User: What surface does this minibinder cover on the NAD(+) diphosphatase from Eubacteriales?

Target: MPVVEVLVVNEFNEILLLKQNYISEKKWTVVSGYMVEGETVEEAVAREVKEETGQIVYRCQYVSSYYFEPKQLIMIGFIAFVKKSQFADSDEVDDLKWYKIDEVEEVIARENNCSGMHFDMCKHFLENTII

Starting binder: MTEEEVNEIREKLFDLAASEPENLEELVERAREYAKLLAEALEKAKDNPKYRKLLVNNFLFTAFALASQLLENGMSKEEVKEIFKGAVEAIKKQ

The two are predicted to dock like this:
Amino acid sequence: MPVVEVLVVNEFNEILLLKQNYISEKKWTVVSGYMVEGETVEEAVAREVKEETGQIVYRCQYVSSYYFEPKQLIMIGFIAFVKKSQFADSDEVDDLKWYKIDEVEEVIARENNCSGMHFDMCKHFLENTII
Amino acid sequence: MTEEEVNEIREKLFDLAASEPENLEELVERAREYAKLLAEALEKAKDNPKYRKLLVNNFLFTAFALASQLLENGMSKEEVKEIFKGAVEAIKKQ
Repeated sequence: MPVVEVLVVNEFNEILLLKQNYISEKKWTVVSGYMVEGETVEEAVAREVKEETGQIVYRCQYVSSYYFEPKQLIMIGFIAFVKKSQFADSDEVDDLKWYKIDEVEEVIARENNCSGMHFDMCKHFLENTII
Repeated sequence: MTEEEVNEIREKLFDLAASEPENLEELVERAREYAKLLAEALEKAKDNPKYRKLLVNNFLFTAFALASQLLENGMSKEEVKEIFKGAVEAIKKQ
């Protein structure tokens, strides 16, 4: 199944990043998860964001699809818009944090992880579309 | 200008970008209001580099939301850029 990869943005232009129940590495990832049968990609985005973070997506925007070779996965990339709310408990996630846009580059995962690439693609798409 | 005032403006900009318009005309009105509000806020913050940076960062992601929605509703890239032209010009000024 394809994976949705979601850059979650709130009304304060903060980006939601998370850590998984693994390695002691101090790098942060975007929300991601496999699609399940019977849902649209937009439904998968909303479901994954709610399940992992408790945030409610009211709008999402498709950015790009790509093949992530290190894991041999088809990634479907989105930006999801939420109004900032309290985090939900999740067994899959060790930590959740809102980061200002300027802080993301220093903390986002890039090695064997597509989070940094997705963040870069979102910024590049914005720059090419509007500026 | 205070930090609270900047954040209130940023929230208004986000709400404009996140609104669910009933039709293309309302979407265009929201985008024009967004561009006007941002340009006005940048002028008010002209002597405060910190607040200008916050407002410019707000543009990157929330203008994207509006621009992509306009494109999906059949506007050309040229038409979309014209809507945001004043805000982009205000961002480039020092």

Reply: It covers a hydrophobic patch around target V9, F81, I101 and L126, bordered by charged R59 and D102 and the tail residues I130 and I131. Binder helix 3 lies across it, with helix 1 near the target's E11–F12 loop. All structures and outcomes here are computed, so experiments might show something different.

User: What do A17N and E72D do?

Reply: Binder A17 in helix 1 has no steady partner, and E72 in helix 3 grazes target Q61. The calculation strongly favors this mutant, making it the parent sequence for further edits. The binder shifts, N17 brushes target E11, and D72 forms a salt bridge with target R59, a plausible source of the gain.

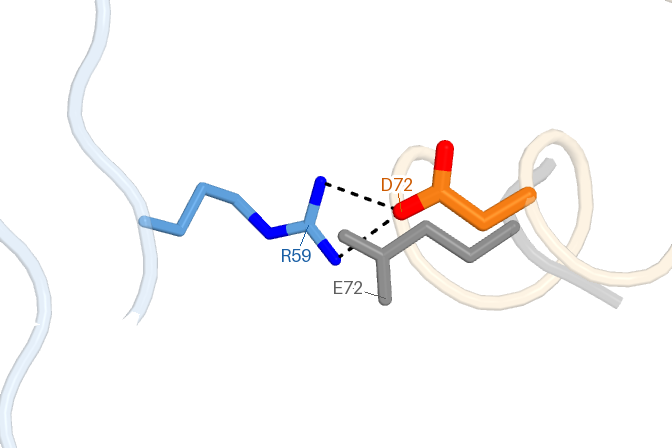
E72D near target R59, with the old binder overlaid on the new pose, the old side chain gray, the new orange and target residues blue. Only one of the repeated predictions is pictured each time, with dashes for its possible hydrogen bonds; only those that persist from model to model count as bonds in the text.

User: And L54V with N58S?

Reply: In helix 3, L54 touches target D102, and N58's backbone hydrogen-bonds to target N13. The pair is strongly disfavored. S58 keeps that bond, but V54 loses its contact. Both replacements are modest helix formers, which may matter.

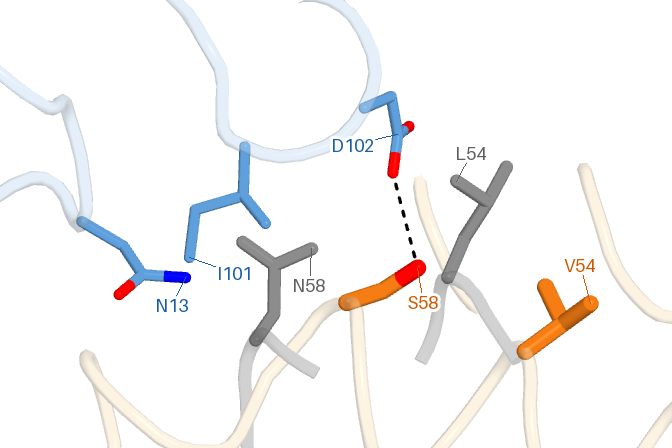
N58S and L54V beside target N13, I101 and D102.

User: What about F61V and F64L?

Reply: Both rings project from helix 3, F61 toward target V9, I101 and L126, and F64 toward target F81, F125 and L126. This mutant is heavily disfavored and cannot be placed reliably. Smaller side chains probably leave the patch underfilled.

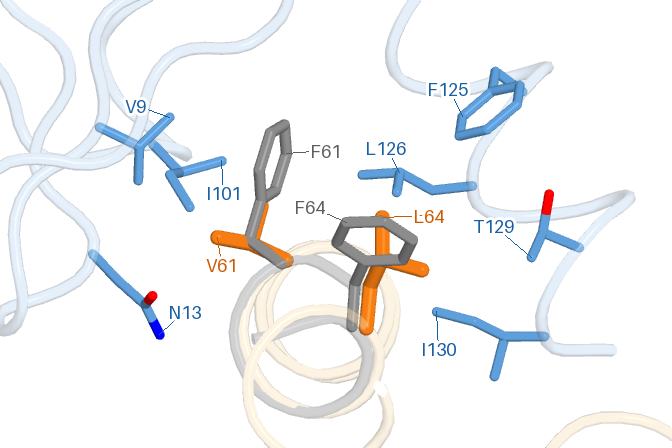
F61V and F64L overlaid on the earlier pose, near target V9, I101 and L126.

User: How do F61H, S68A and K92Y fare?

Reply: Binder F61 fills the patch, S68 meets target R59, and K92 in helix 4 touches target I131. The calculation strongly disfavors the trio, leaving the pose uncertain. Burying polar histidine may be costly.

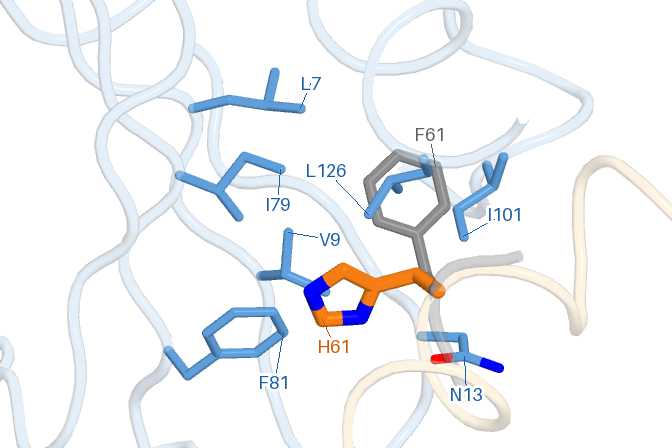
F61H overlaid on the earlier pose, among target V9, I101 and L126.

User: And Q69Y plus I91V?

Reply: Binder Q69 has no steady contact in the parent sequence, while I91 touches target I131. This mutant is disfavored. Y69 reaches target E11 and V91 keeps its partner, so the contacts don't explain the setback.

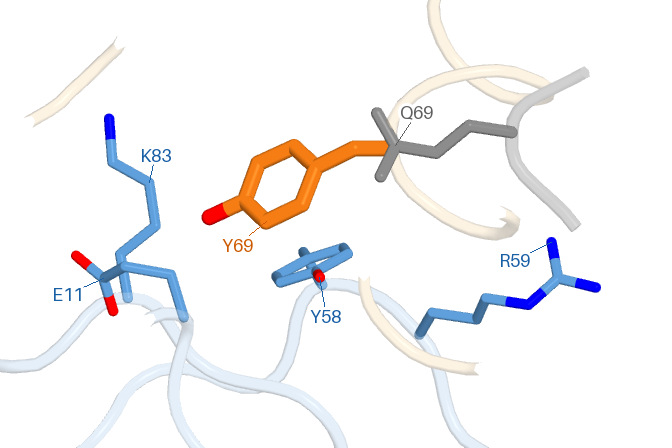
Q69Y near target E11, Y58 and R59.

User: What happens with F14V and K92E?

Reply: Binder F14 in helix 1 leans on target F12, and K92 on target I131. The edits are strongly disfavored, with no dependable placement. Valine may be too short, or glutamate may repel the target's terminal carboxylate.

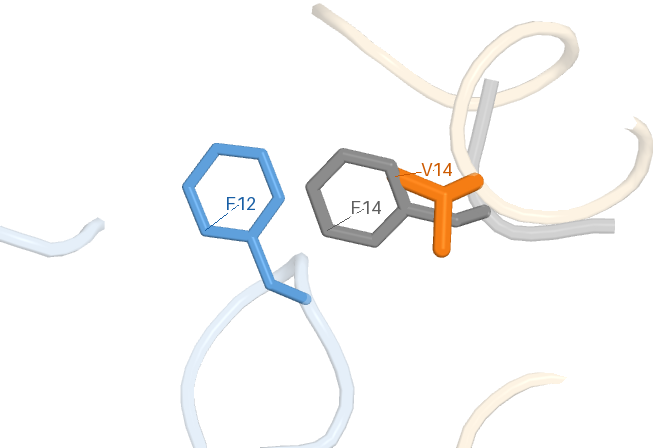
F14V overlaid on the earlier pose, beside target F12.

User: What about L54E, L60V and A63H?

Reply: Along helix 3, L54 touches target D102, L60 meets target L126, E127 and I131, and A63 grazes target I130. The calculation favors this mutant, which becomes the parent sequence. H63 rests against I130, V60 retains L126 and E127, and binder N57 and N17 gain hydrogen bonds to target D102 and E11, respectively. These gains may outweigh placing E54 near the like-charged D102.

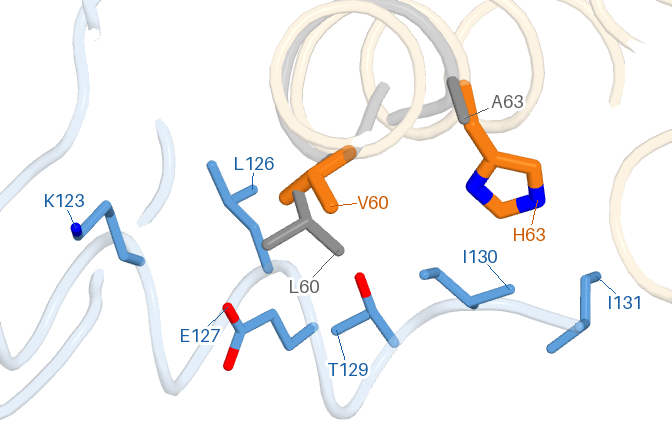
L60V and A63H near target L126, E127 and I130.

User: And N17D, F59E and F84R?

Reply: Binder N17 bonds to target E11's backbone, while F59 touches target I130 and F84 skims target I131. The combination is heavily disfavored, and its pose is unresolved. Charges probably suit the hydrophobic tail poorly, and aspartate cannot donate asparagine's hydrogen bond.

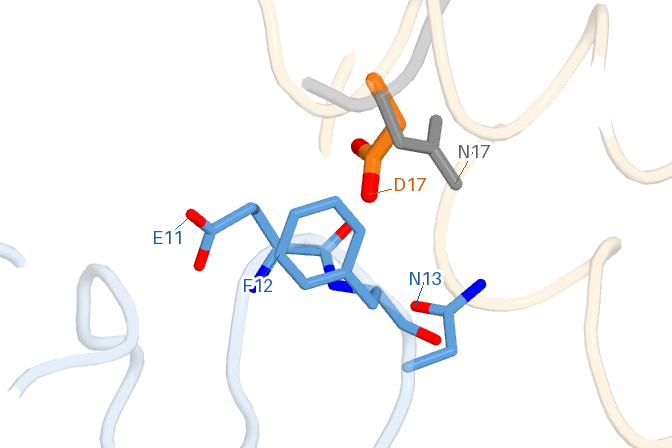
N17D overlaid on the earlier pose, near target E11, F12 and N13.

User: How about N57R, F64R and A65F?

Reply: Binder N57 contacts target I101 and D102, while F64 and A65 both meet target F81. The calculation strongly disfavors these edits and yields no reliable pose. R64 would likely bury a charge, and F65 may crowd the interface.

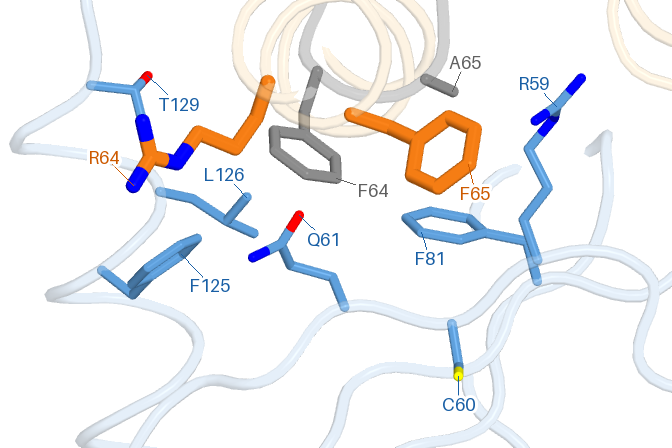
F64R and A65F near target Q61, F81 and F125.

User: What do K53H and V60I change?

Reply: Binder K53 lacks a steady partner, and V60 touches target L126 and E127. The mutant is neither favored nor disfavored, so the parent sequence stays. H53 only brushes target D102 and K123, and I60 keeps valine's partners, suggesting some tolerance for size there.

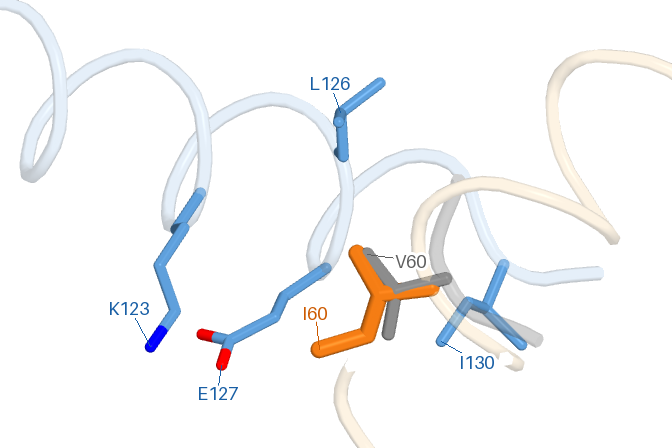
V60I beside target L126 and E127.

User: And F61H with D72S?

Reply: Binder F61 sits among target V9, I15, I101 and L126, and D72 pairs with target R59. This mutant is strongly disfavored, with no trustworthy pose. It probably compromises both the hydrophobic center and the salt bridge.

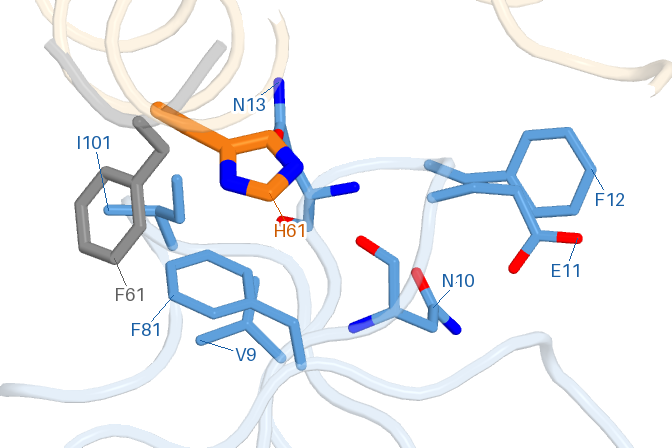
F61H overlaid on the earlier pose, near target V9, F81 and I101.

User: What about F14Y and H63I?

Reply: Binder F14 touches target F12, and H63 target I130. The calculation heavily disfavors the pair. Both contacts survive and Y14 adds target N13, but binder N17 loses its hydrogen bond and A18 leaves F12. The added hydroxyl may displace helix 1.

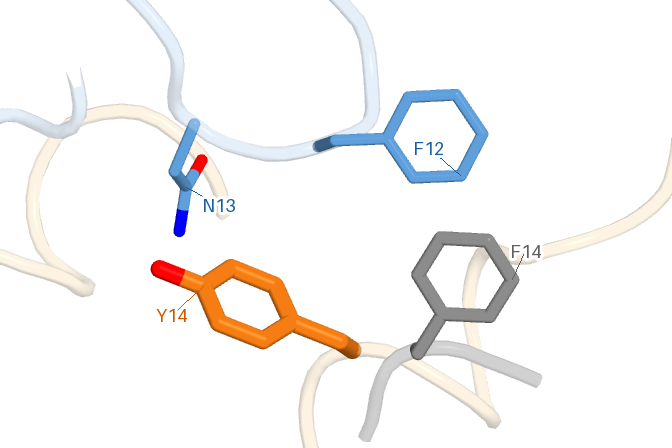
F14Y beside target F12 and N13.

User: How do H63R and F64Y fare?

Reply: Binder H63 meets target I130, while F64 nestles among target Q61, F81 and F125. They are strongly disfavored despite new hydrogen bonds, from R63 to the backbone of target L126 and T129 and from Y64 to Q61. Binder F59 and K77 lose their tail contacts, and burying polar groups may cost more than the bonds return.

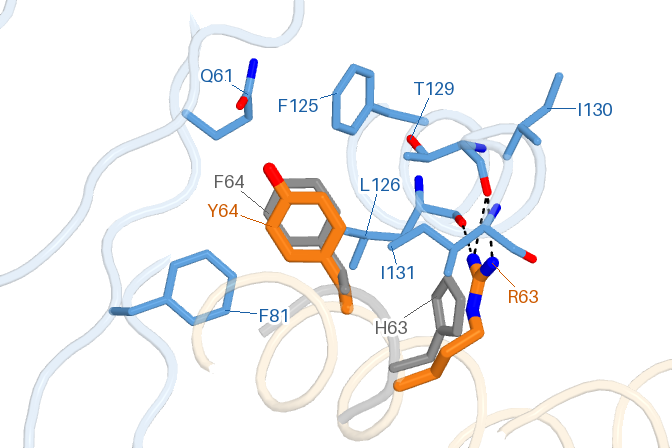
F64Y and H63R near target Q61, L126 and T129.

User: And F14W plus N57I?

Reply: Binder F14 contacts target F12, while N57 touches target I101 and hydrogen-bonds to D102. This mutant is strongly disfavored. W14 meets target K100 instead, I57 only grazes I101, and binder N17 loses its bond. Tryptophan may be too bulky, and isoleucine's side chain cannot hydrogen-bond.

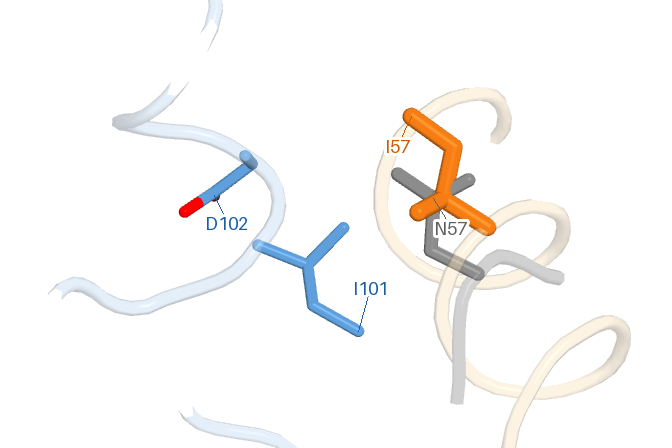
N57I beside target I101 and D102.

User: What happens with F14M and A65P?

Reply: Binder F14 rests on target F12, and A65 on target F81. The calculation favors the mutant, and it becomes the parent sequence. Both contacts persist, while binder N57 gains a hydrogen bond to target K123 and F61 reaches target N13. Flexible methionine and compact proline may seat the helices better, though neither is tested alone.

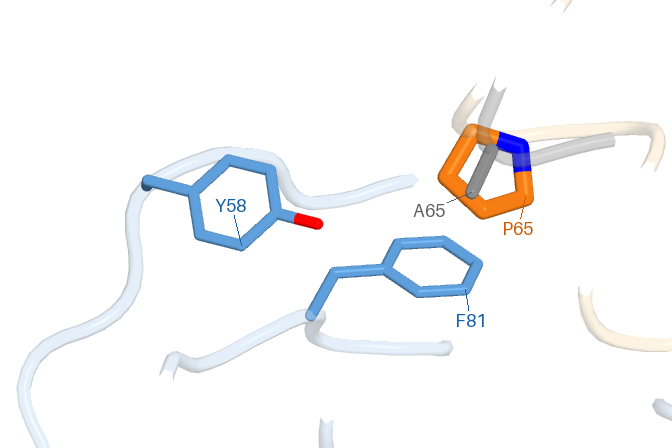
A65P near target Y58 and F81.

User: What about P65Q, D72T and V88P?

Reply: Binder P65, D72 and V88 contact target F81, R59 and I131, respectively. The trio is disfavored. Q65 hydrogen-bonds to target Y58 and P88 adds target I130, but the R59 salt bridge and binder N57's bonds disappear, probably outweighing those gains. Proline may also distort helix 4.

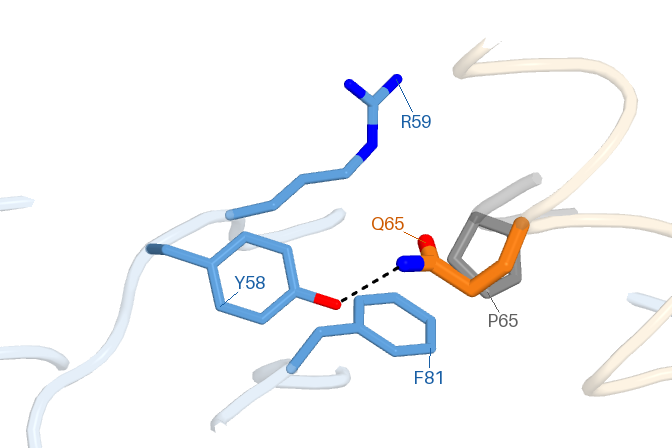
P65Q near target Y58, R59 and F81.

User: And E54K with N58T?

Reply: Binder E54 lies near target D102, and N58's backbone bonds to target N13. The calculation strongly disfavors this mutant, despite removing the like-charge pairing. K54 only skims D102, T58 keeps the backbone bond, and binder N57 loses target I101 and D102. Replacing N58 may unsettle this stretch, which would also fit the N58S mutant.

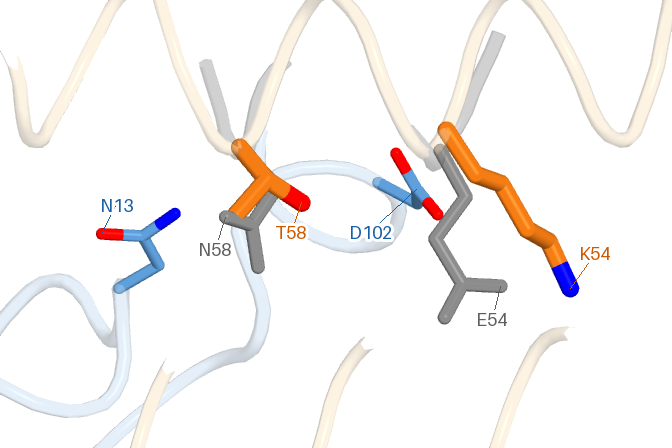
N58T and E54K near target N13 and D102.

User: Which design comes out best overall?

Reply: The one carrying F14M, A17N, L54E, L60V, A63H, A65P and E72D. It is strongly favored over the start, with a confidently predicted interface.

Final binder: MTEEEVNEIREKLMDLNASEPENLEELVERAREYAKLLAEALEKAKDNPKYRKELVNNFVFTHFPLASQLLDNGMSKEEVKEIFKGAVEAIKKQ

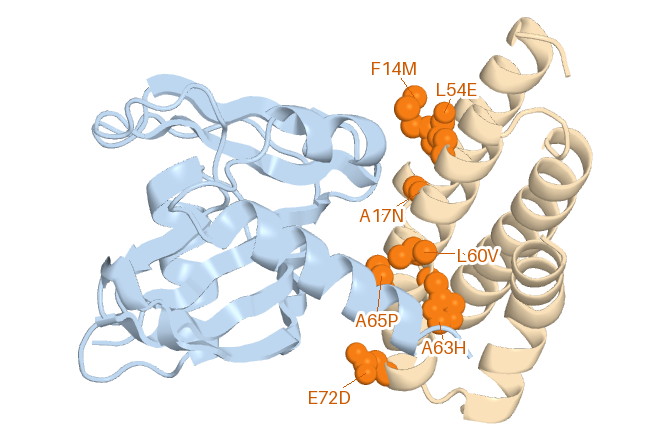
The final complex, with the target pale blue, the binder pale orange and side chains differing from the start as orange spheres.

User: What does this target want from a binder?

Reply: The predictions favor phenylalanines at binder positions 61 and 64, filling the hydrophobic patch. Around them, they favor a compact residue at 65, an aliphatic one at 60, and F59 and H63 against target I130. At the rim, they favor binder D72 opposite target R59, hydrogen-bonding asparagines at 17 and 57, a retained N58, and methionine or phenylalanine at 14.

Because the edits come in groups, individual preferences remain inferences. Still, the predictions argue against smaller or more polar residues at 61 and 64, valine or larger aromatics at 14, and new charges against the target's hydrophobic tail.